# Design review: a minibinder for a class II aldolase/adducin domain

The surface covered by the binder was made of two target helices, a short strand and the loops beside them. Alanines and histidines lined much of it, with arginines, a lysine and a glutamate supplying charge. The target was a class II aldolase/adducin N-terminal domain-containing protein from leotiomyceta, and the binder was a 64-residue minibinder.

Target sequence: MATTTTSTRTESFTISTAPKDGEGNGRKNTSLNPSGDPGLAFPDDDQTLPPVFTDKYKERQFLKHRLALAFRIFGKHGFGEGVAGHITLRDPIDPNTFWVNPFGMDFSLITEDDLILVDSNGKVIDGGRNRLLNYAAFAIHSEIHHANPKIMCAAHSHSLWGRAFCATGRELQMLSQDACVFYKDHAVYRNFAGVVLDAEEGRHIAACLGKKKALILANHGLLTAGATIEEVVAWFILFEKVCHNQLIADASSAGSGVPLVEIGPAEAQSTWEALGHSRAGYFMGLPKFQVAEWEEFGERTFLGKGLEPL

Starting binder: VDSDDILAAVALLDSDLGDDEVLARLREIWEDEDDLEMFATHMATTDNPKQREMAKRVLKRMGV

Predicted structure:
Amino acid sequence: MATTTTSTRTESFTISTAPKDGEGNGRKNTSLNPSGDPGLAFPDDDQTLPPVFTDKYKERQFLKHRLALAFRIFGKHGFGEGVAGHITLRDPIDPNTFWVNPFGMDFSLITEDDLILVDSNGKVIDGGRNRLLNYAAFAIHSEIHHANPKIMCAAHSHSLWGRAFCATGRELQMLSQDACVFYKDHAVYRNFAGVVLDAEEGRHIAACLGKKKALILANHGLLTAGATIEEVVAWFILFEKVCHNQLIADASSAGSGVPLVEIGPAEAQSTWEALGHSRAGYFMGLPKFQVAEWEEFGERTFLGKGLEPL
Amino acid sequence: VDSDDILAAVALLDSDLGDDEVLARLREIWEDEDDLEMFATHMATTDNPKQREMAKRVLKRMGV
């Protein structure tokens, strides 16, 4: 499959292009001022924005390709241990249905042809030959998607350091710039109910997540959710790393008796405004998908443009 | 808002308290009205009839 072509046209999103004339932020600084408008922090560039589709079948094809790459990325990071993880994607054609990995298939083996489409009742209605669904896990994802229609993607794994941090039942401290991506933007769900998961438990988990991007499920694992596959993957990788950092920092402090240095609330908030929004997450995630595309197909193109006509 | 807050909110939807008191206590949990609306909208689809009907009444009281 040739995904190598780079779009020669950029559209629809510009921070400041030639003759907005007067309707631009004449008062505000240039279009390159990321602090002035977080949703418009980046220049108009196909590589900094999710592609826009008018044909929903092309959009589905594109998103399924990106979802399959997301599983490759998770596999490379070791997040597929024990086959206990899932990434769900809301279908762009029927938004009450969701693409997900078949249960029991290693993340590193999943292709877009292996993905299965599941309705809101947990019935597999389309997709690959392996139609096995982890219904308990899907129930959680289904309730998250139902509670917030803006969540297009949700990812969950029993990642090593995430599981370790989940055992503490704590929120992350703002110990680094990276941790601030989760400032007031992650929650802790402390009610571990075993493997008996149903719609009620899923609703409670979804309510705990609320509008946030990330969830610590105590005694269980990490979850991230968002508007794009790329940001969800980027945040999961970062979430795992900051959990690791937190645990190591805690151990160092306990061993030395030297207190940790925390970032103050004003600085954490301003850091989140610069780095914690959806577009920043998409931008930070995209290089990982470019690497996965190259490793899978031997191409270095930027994937959004590689699926669209020039 | 954490899981203890969510369980308390669900218990309010199961309570015998009047609609105005339930809404007032829910507003102690959520300062942001959009977050409360999202919670109540989601709970209005639960299969628990008492919780579902209280959530619908809460939404009506909020003007939703």

All structures and effects on binding described here were computed from predicted models of the interface, and none was measured.

In the starting model, binder helix 1 and the loop before it met the target's strand. Binder D2 formed a salt bridge with target R190, and binder S3 hydrogen-bonded to the target backbone. Binder I6 rested against target H204, A207 and C208, and binder V10 against H204.

From binder helix 3, D35 paired with target K211, M38 lay by target A147 and G210, F39 covered target A207, and H42 reached both target helices. In the following loop, binder T46 and D47 engaged target R203.

Each candidate was made from the best design so far, called the baseline, and compared with it. All mutations were in the binder.

## The target's helices, strand and K211 loop

V10N/H42Q was predicted to bind far more weakly than the baseline. Binder V10 had leaned on target H204, while binder H42 had hydrogen-bonded to target E143 and touched H146, A147 and R203. The candidate could not be placed reliably on the target, so its new contacts were unknown. Exchanging a nonpolar side chain and a ring for two amides may have cost packing, but the two effects could not be separated.

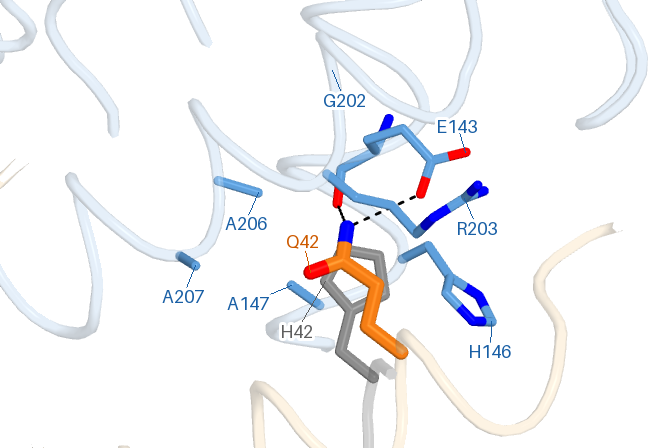
H42Q among target E143, H146, A147 and R203, with the old side chain in gray, the new one in orange and target residues in blue. Only one of the repeated predictions is pictured each time, with dashes for its possible hydrogen bonds; the text counts only contacts that most of the models share.

The predicted outcome of M38N for engagement of the target was a large loss. The helix 3 methionine had lain against target A147, N148, G210 and K211, and with asparagine no dependable binding arrangement emerged. This single mutation showed that position 38 mattered. Asparagine was probably too short and polar to cover a patch offering a methyl group, backbone and the aliphatic stem of a lysine.

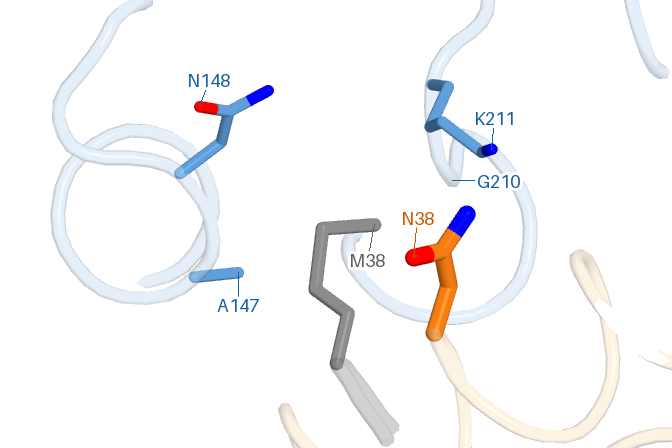
M38N beside target A147, N148, G210 and K211.

For S3D/D34E/T45Y, computed binding was greatly weakened relative to the baseline. Binder S3 had shared a backbone hydrogen bond with target V188, rested on Y189 and bonded to the backbone of R190. Binder D34 and T45, in helix 3, had only grazed target K211 and H146, respectively. The new complex was too uncertain to read. Aspartate lacks serine's hydrogen-bond-donating hydroxyl, which made S3D a plausible cause, though it was not tested alone.

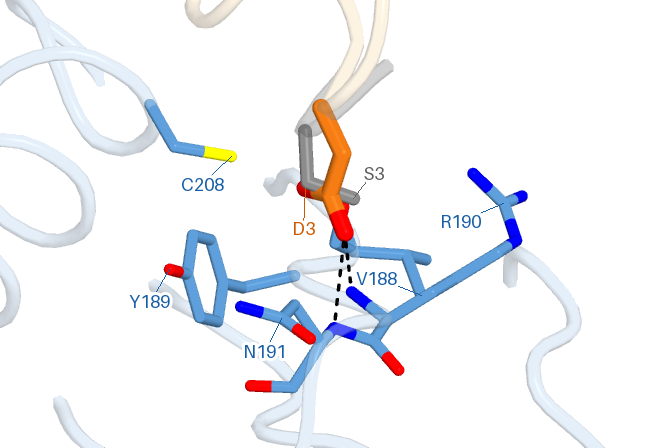
S3D next to target V188, Y189, R190 and N191.

Against the baseline, S3G/M38I/H42Y came out far weaker in the prediction. It altered three contact points at once: the serine at target V188 to R190, the methionine by target G210 and K211, and the histidine bonded to target E143. Glycine removed a hydroxyl, isoleucine added branching near the backbone, and tyrosine brought a longer ring. No trustworthy placement resulted, and the loss could not be assigned to any one mutation.

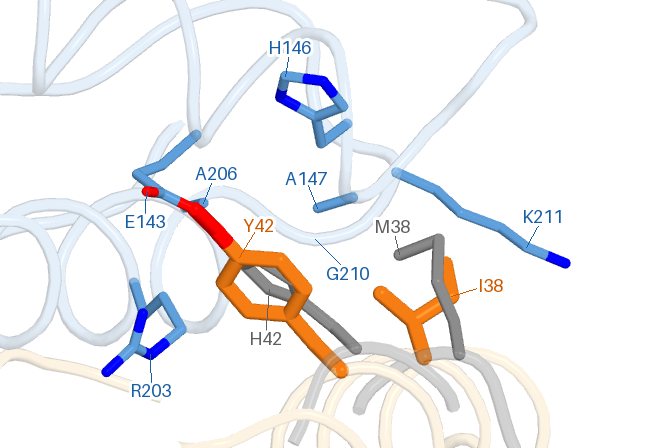
H42Y and M38I with target E143, H146, A147, R203, G210 and K211.

The modelled result of V10A/F39P was a large loss of engagement. Binder V10 and F39 had covered target H204 and A207, respectively, and the candidate had no well-defined position on the target. Alanine shortened the first side chain. Proline removed an aromatic ring and probably distorted helix 3, since it cannot donate the backbone hydrogen bond a helix needs. Either could have contributed.

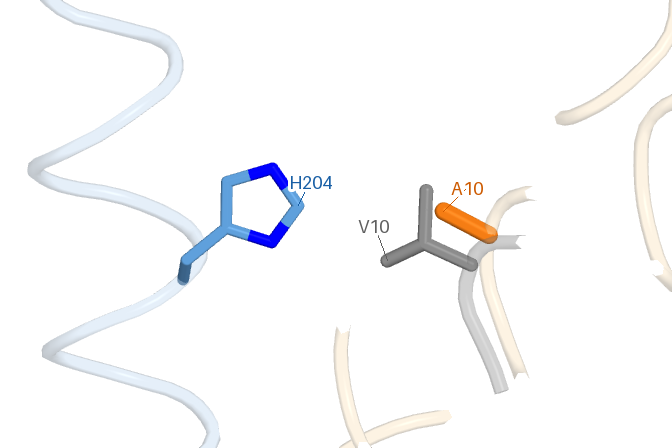
V10A opposite target H204.

With S3Q/D35E/H42W, predicted binding fell far below the baseline. The original residues had supplied hydrogen bonds to the target backbone at V188 and R190, a salt bridge to target K211 and a hydrogen bond to target E143. Every replacement was larger, so crowding was a possible explanation, even though D35E preserved the charge. The model was too uncertain to show where any clash lay.

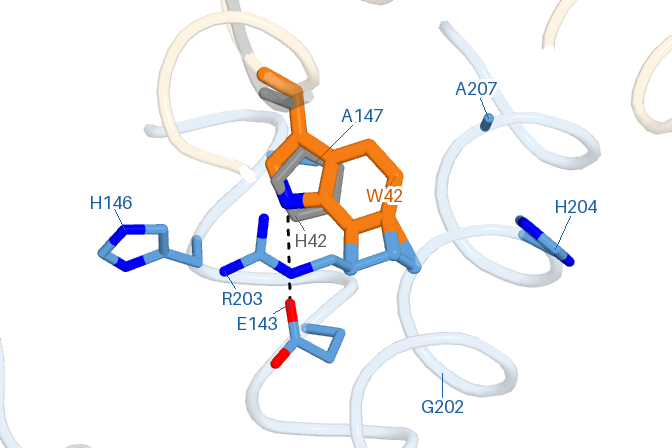
H42W among target E143, H146, A147, R203 and H204.

H42K alone was predicted to be far weaker than the baseline. Histidine had set its ring among target E143, H146, A147 and R203. Lysine might in principle have paired with E143, but no reliable complex was obtained. A likely reading was that this site preferred a flat, largely neutral ring to a flexible chain carrying positive charge near target R203.

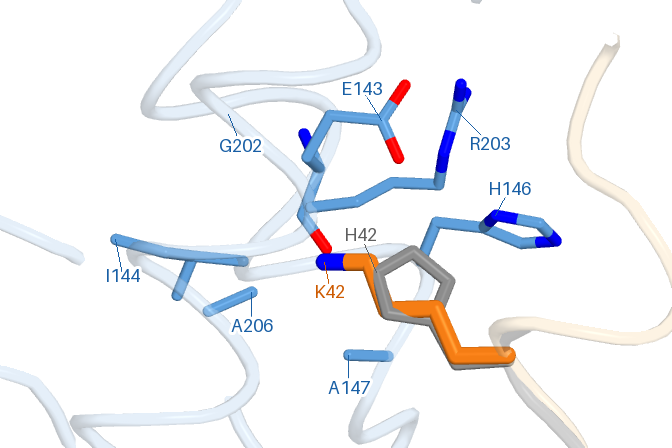
H42K, laid onto the earlier design's pose, with target E143, H146, A147 and R203.

The computed effect of S3T/L7R on engagement was a large loss. In binder helix 1, S3 had sat against target V188 to R190, and L7 had just brushed target H204. Their replacements' contacts could not be established. Threonine kept the hydroxyl but added a methyl group that may have crowded the strand, while arginine brought positive charge toward an already basic surface. The starting design remained the baseline.

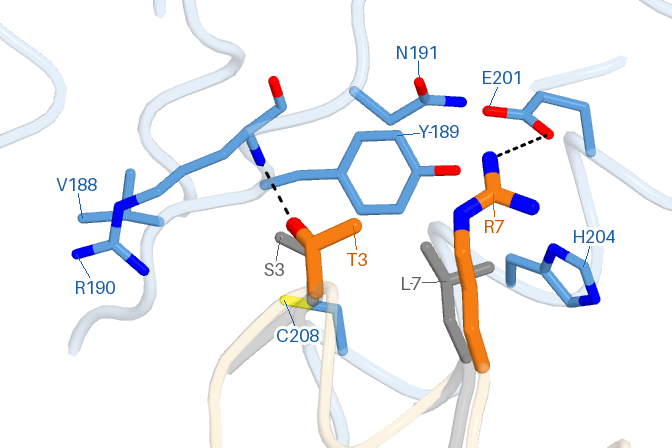
S3T and L7R with target V188, Y189, R190, N191, E201 and H204.

## The loop from G210 to K212 and the edges of the site

For M38F, predicted binding was greatly improved, and this candidate became the baseline. Phenylalanine touched the same target residues as methionine had: A147, N148, G210 and K211. Its broad, rigid ring presumably covered that patch more fully, consistent with the loss seen for the small, polar asparagine.

Other contacts shifted too. Binder D2 settled against target R190. Binder H42 left target E143, gaining a hydrogen bond to the backbone of R203 and contact with A207. Binder D35 lost its close packing with target K211 but kept the salt bridge.

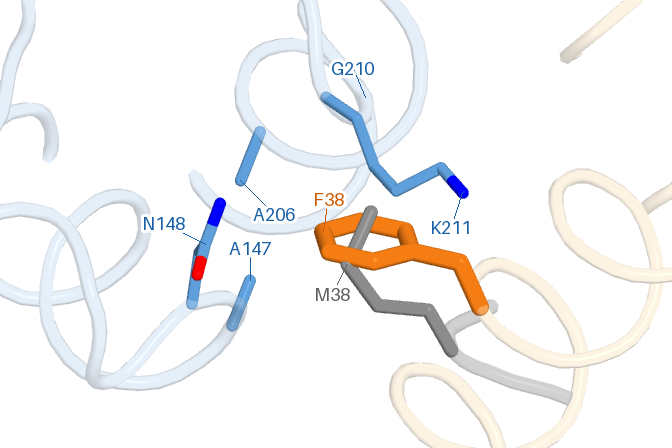
M38F beside target A147, N148, A206, G210 and K211.

Compared with this new baseline, S3G/F38L/D47K was far weaker in the prediction. It removed the serine hydroxyl near target R190, replaced the ring by target G210 with a smaller branched side chain, and reversed the charge of a loop residue that had paired with target R203. The binder could no longer be positioned with confidence. Each mutation had a plausible cost, but their shares were unresolved.

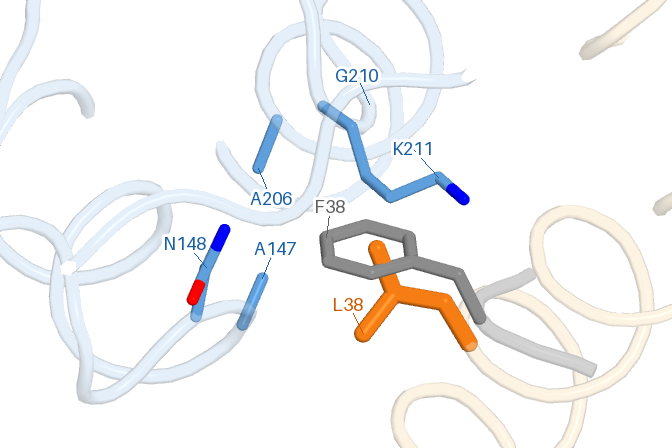
F38L with target A147, N148, A206, G210 and K211.

The predicted outcome of V1M/D34F was a large loss of engagement. Binder V1, at the N-terminus, had made only glancing contact with target A187, C208 and K212, as had binder D34 with target K211. Such light contacts did not explain a loss of this size, and the candidate gave no dependable structure to inspect.

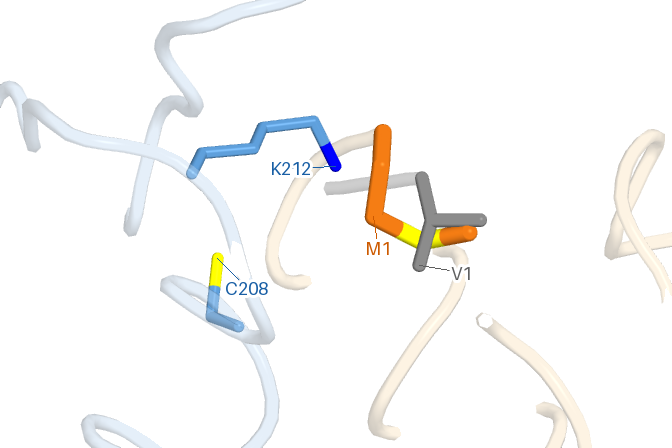
V1M near target C208 and K212.

## The R203 to C208 helix and its flanks

For L7F/D34S/M43W, computed binding improved relative to the baseline, and all three mutations were carried forward. Binder L7 had by then been resting on target H204, and F7 kept that contact while reaching Y189 and N191. Binder S34 hydrogen-bonded to target K211, which the aspartate had only skimmed. Binder M43, in helix 3, had lacked a consistent partner, whereas W43 lay across target R203, H204 and A207.

Nearby, binder H42 gained contact with target A206, and a hydrogen bond to target R203 passed from binder T46 to T45. The two new rings probably helped by burying more surface around target H204, although no mutation could be credited individually.

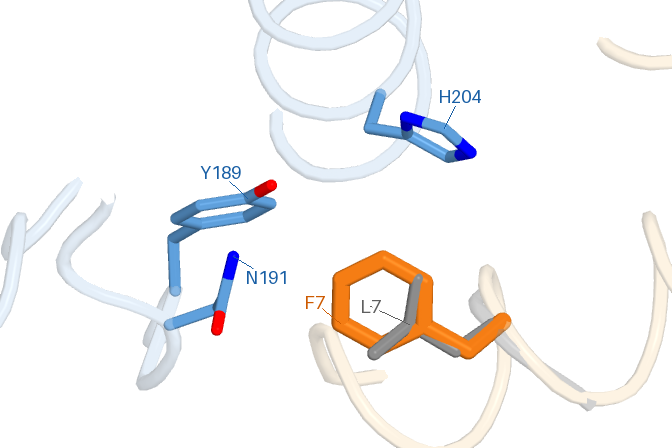
L7F with target Y189, N191 and H204.

E33D/H42Y was predicted to be stronger than the baseline and replaced it. Binder position 33, in helix 3, made no lasting target contact with either side chain. Binder Y42 kept the histidine's contacts with target A147, R203, A206 and A207, added H146 and hydrogen-bonded to E143. The backbone hydrogen bond from position 42 to target R203 was lost, as was binder T46's contact with that arginine.

Tyrosine seemed the likelier contributor, since it could span both target helices, but it was not isolated from E33D. H42Y had also appeared in a large predicted loss alongside S3G/M38I, so a poor combination had not ruled out each of its parts.

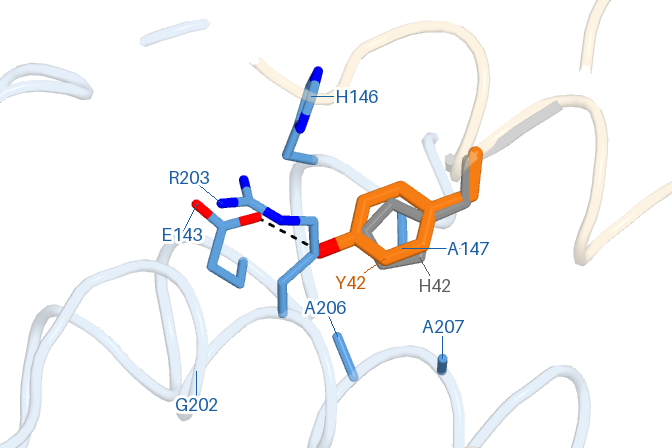
H42Y among target E143, H146, A147, R203, A206 and A207.

The modelled outcome of S3D/I6D for engagement was a large loss. Binder S3 had held the target backbone at V188 and R190, and binder I6 had nestled against target H204, A207 and C208. With two aspartates there, no credible docked arrangement remained. Burying a charge in place of isoleucine was probably costly, and losing the serine hydroxyl may have added to it. Neither mutation was kept.

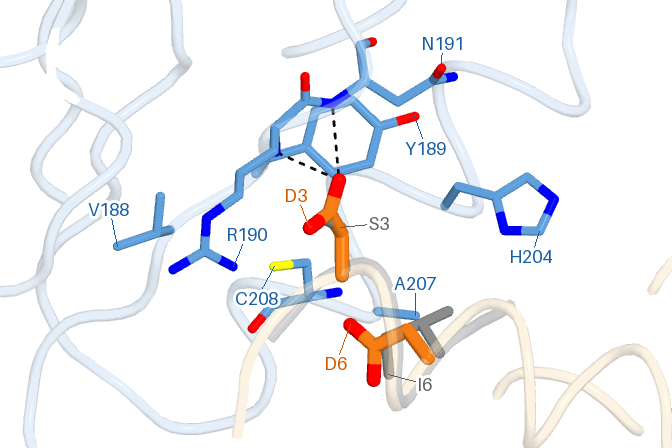
S3D and I6D with target V188, Y189, R190, H204, A207 and C208.

## The whole interface

The best design carried L7F/E33D/D34S/M38F/H42Y/M43W. It was predicted to bind far better than the starting design, and its interface was modelled with confidence.

Final binder: VDSDDIFAAVALLDSDLGDDEVLARLREIWEDDSDLEFFATYWATTDNPKQREMAKRVLKRMGV

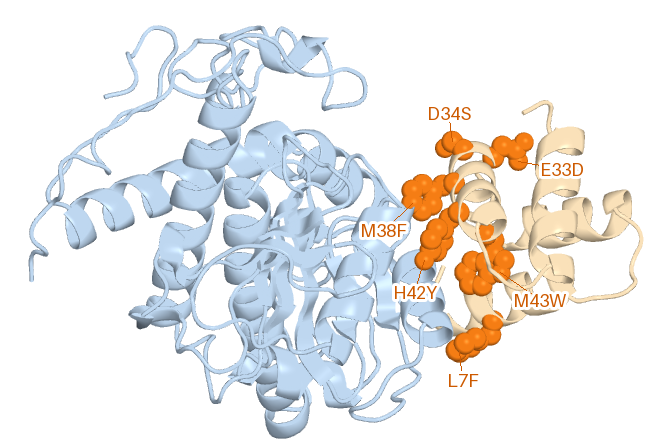
The final complex, with the target in pale blue, the binder in pale orange and side chains that differ from the start as orange spheres.

The predictions favored aromatic coverage of this surface, with polar contacts around it. The clearest evidence was for phenylalanine at binder position 38, against target A147, N148, G210 and K211. Tyrosine at binder position 42, reaching target E143, and the binder rings F7 and W43, around target H204, were favored as parts of combinations. Binder I6 and F39 supplied nonpolar cover for target A207.

At the edges, the favored design kept a small hydroxyl side chain, binder S3, by the target strand. Every candidate that replaced it fell sharply in predicted binding, though always with other mutations present. The design also kept acidic binder D2 and D35 opposite target R190 and K211, with binder S34 as a further partner for the lysine.

The predictions argued most directly against a short polar side chain at binder position 38 and a lysine at 42. With less certainty, they also argued against replacing binder S3, putting a charge at position 6, reversing the charge at 47 or placing proline within helix 3.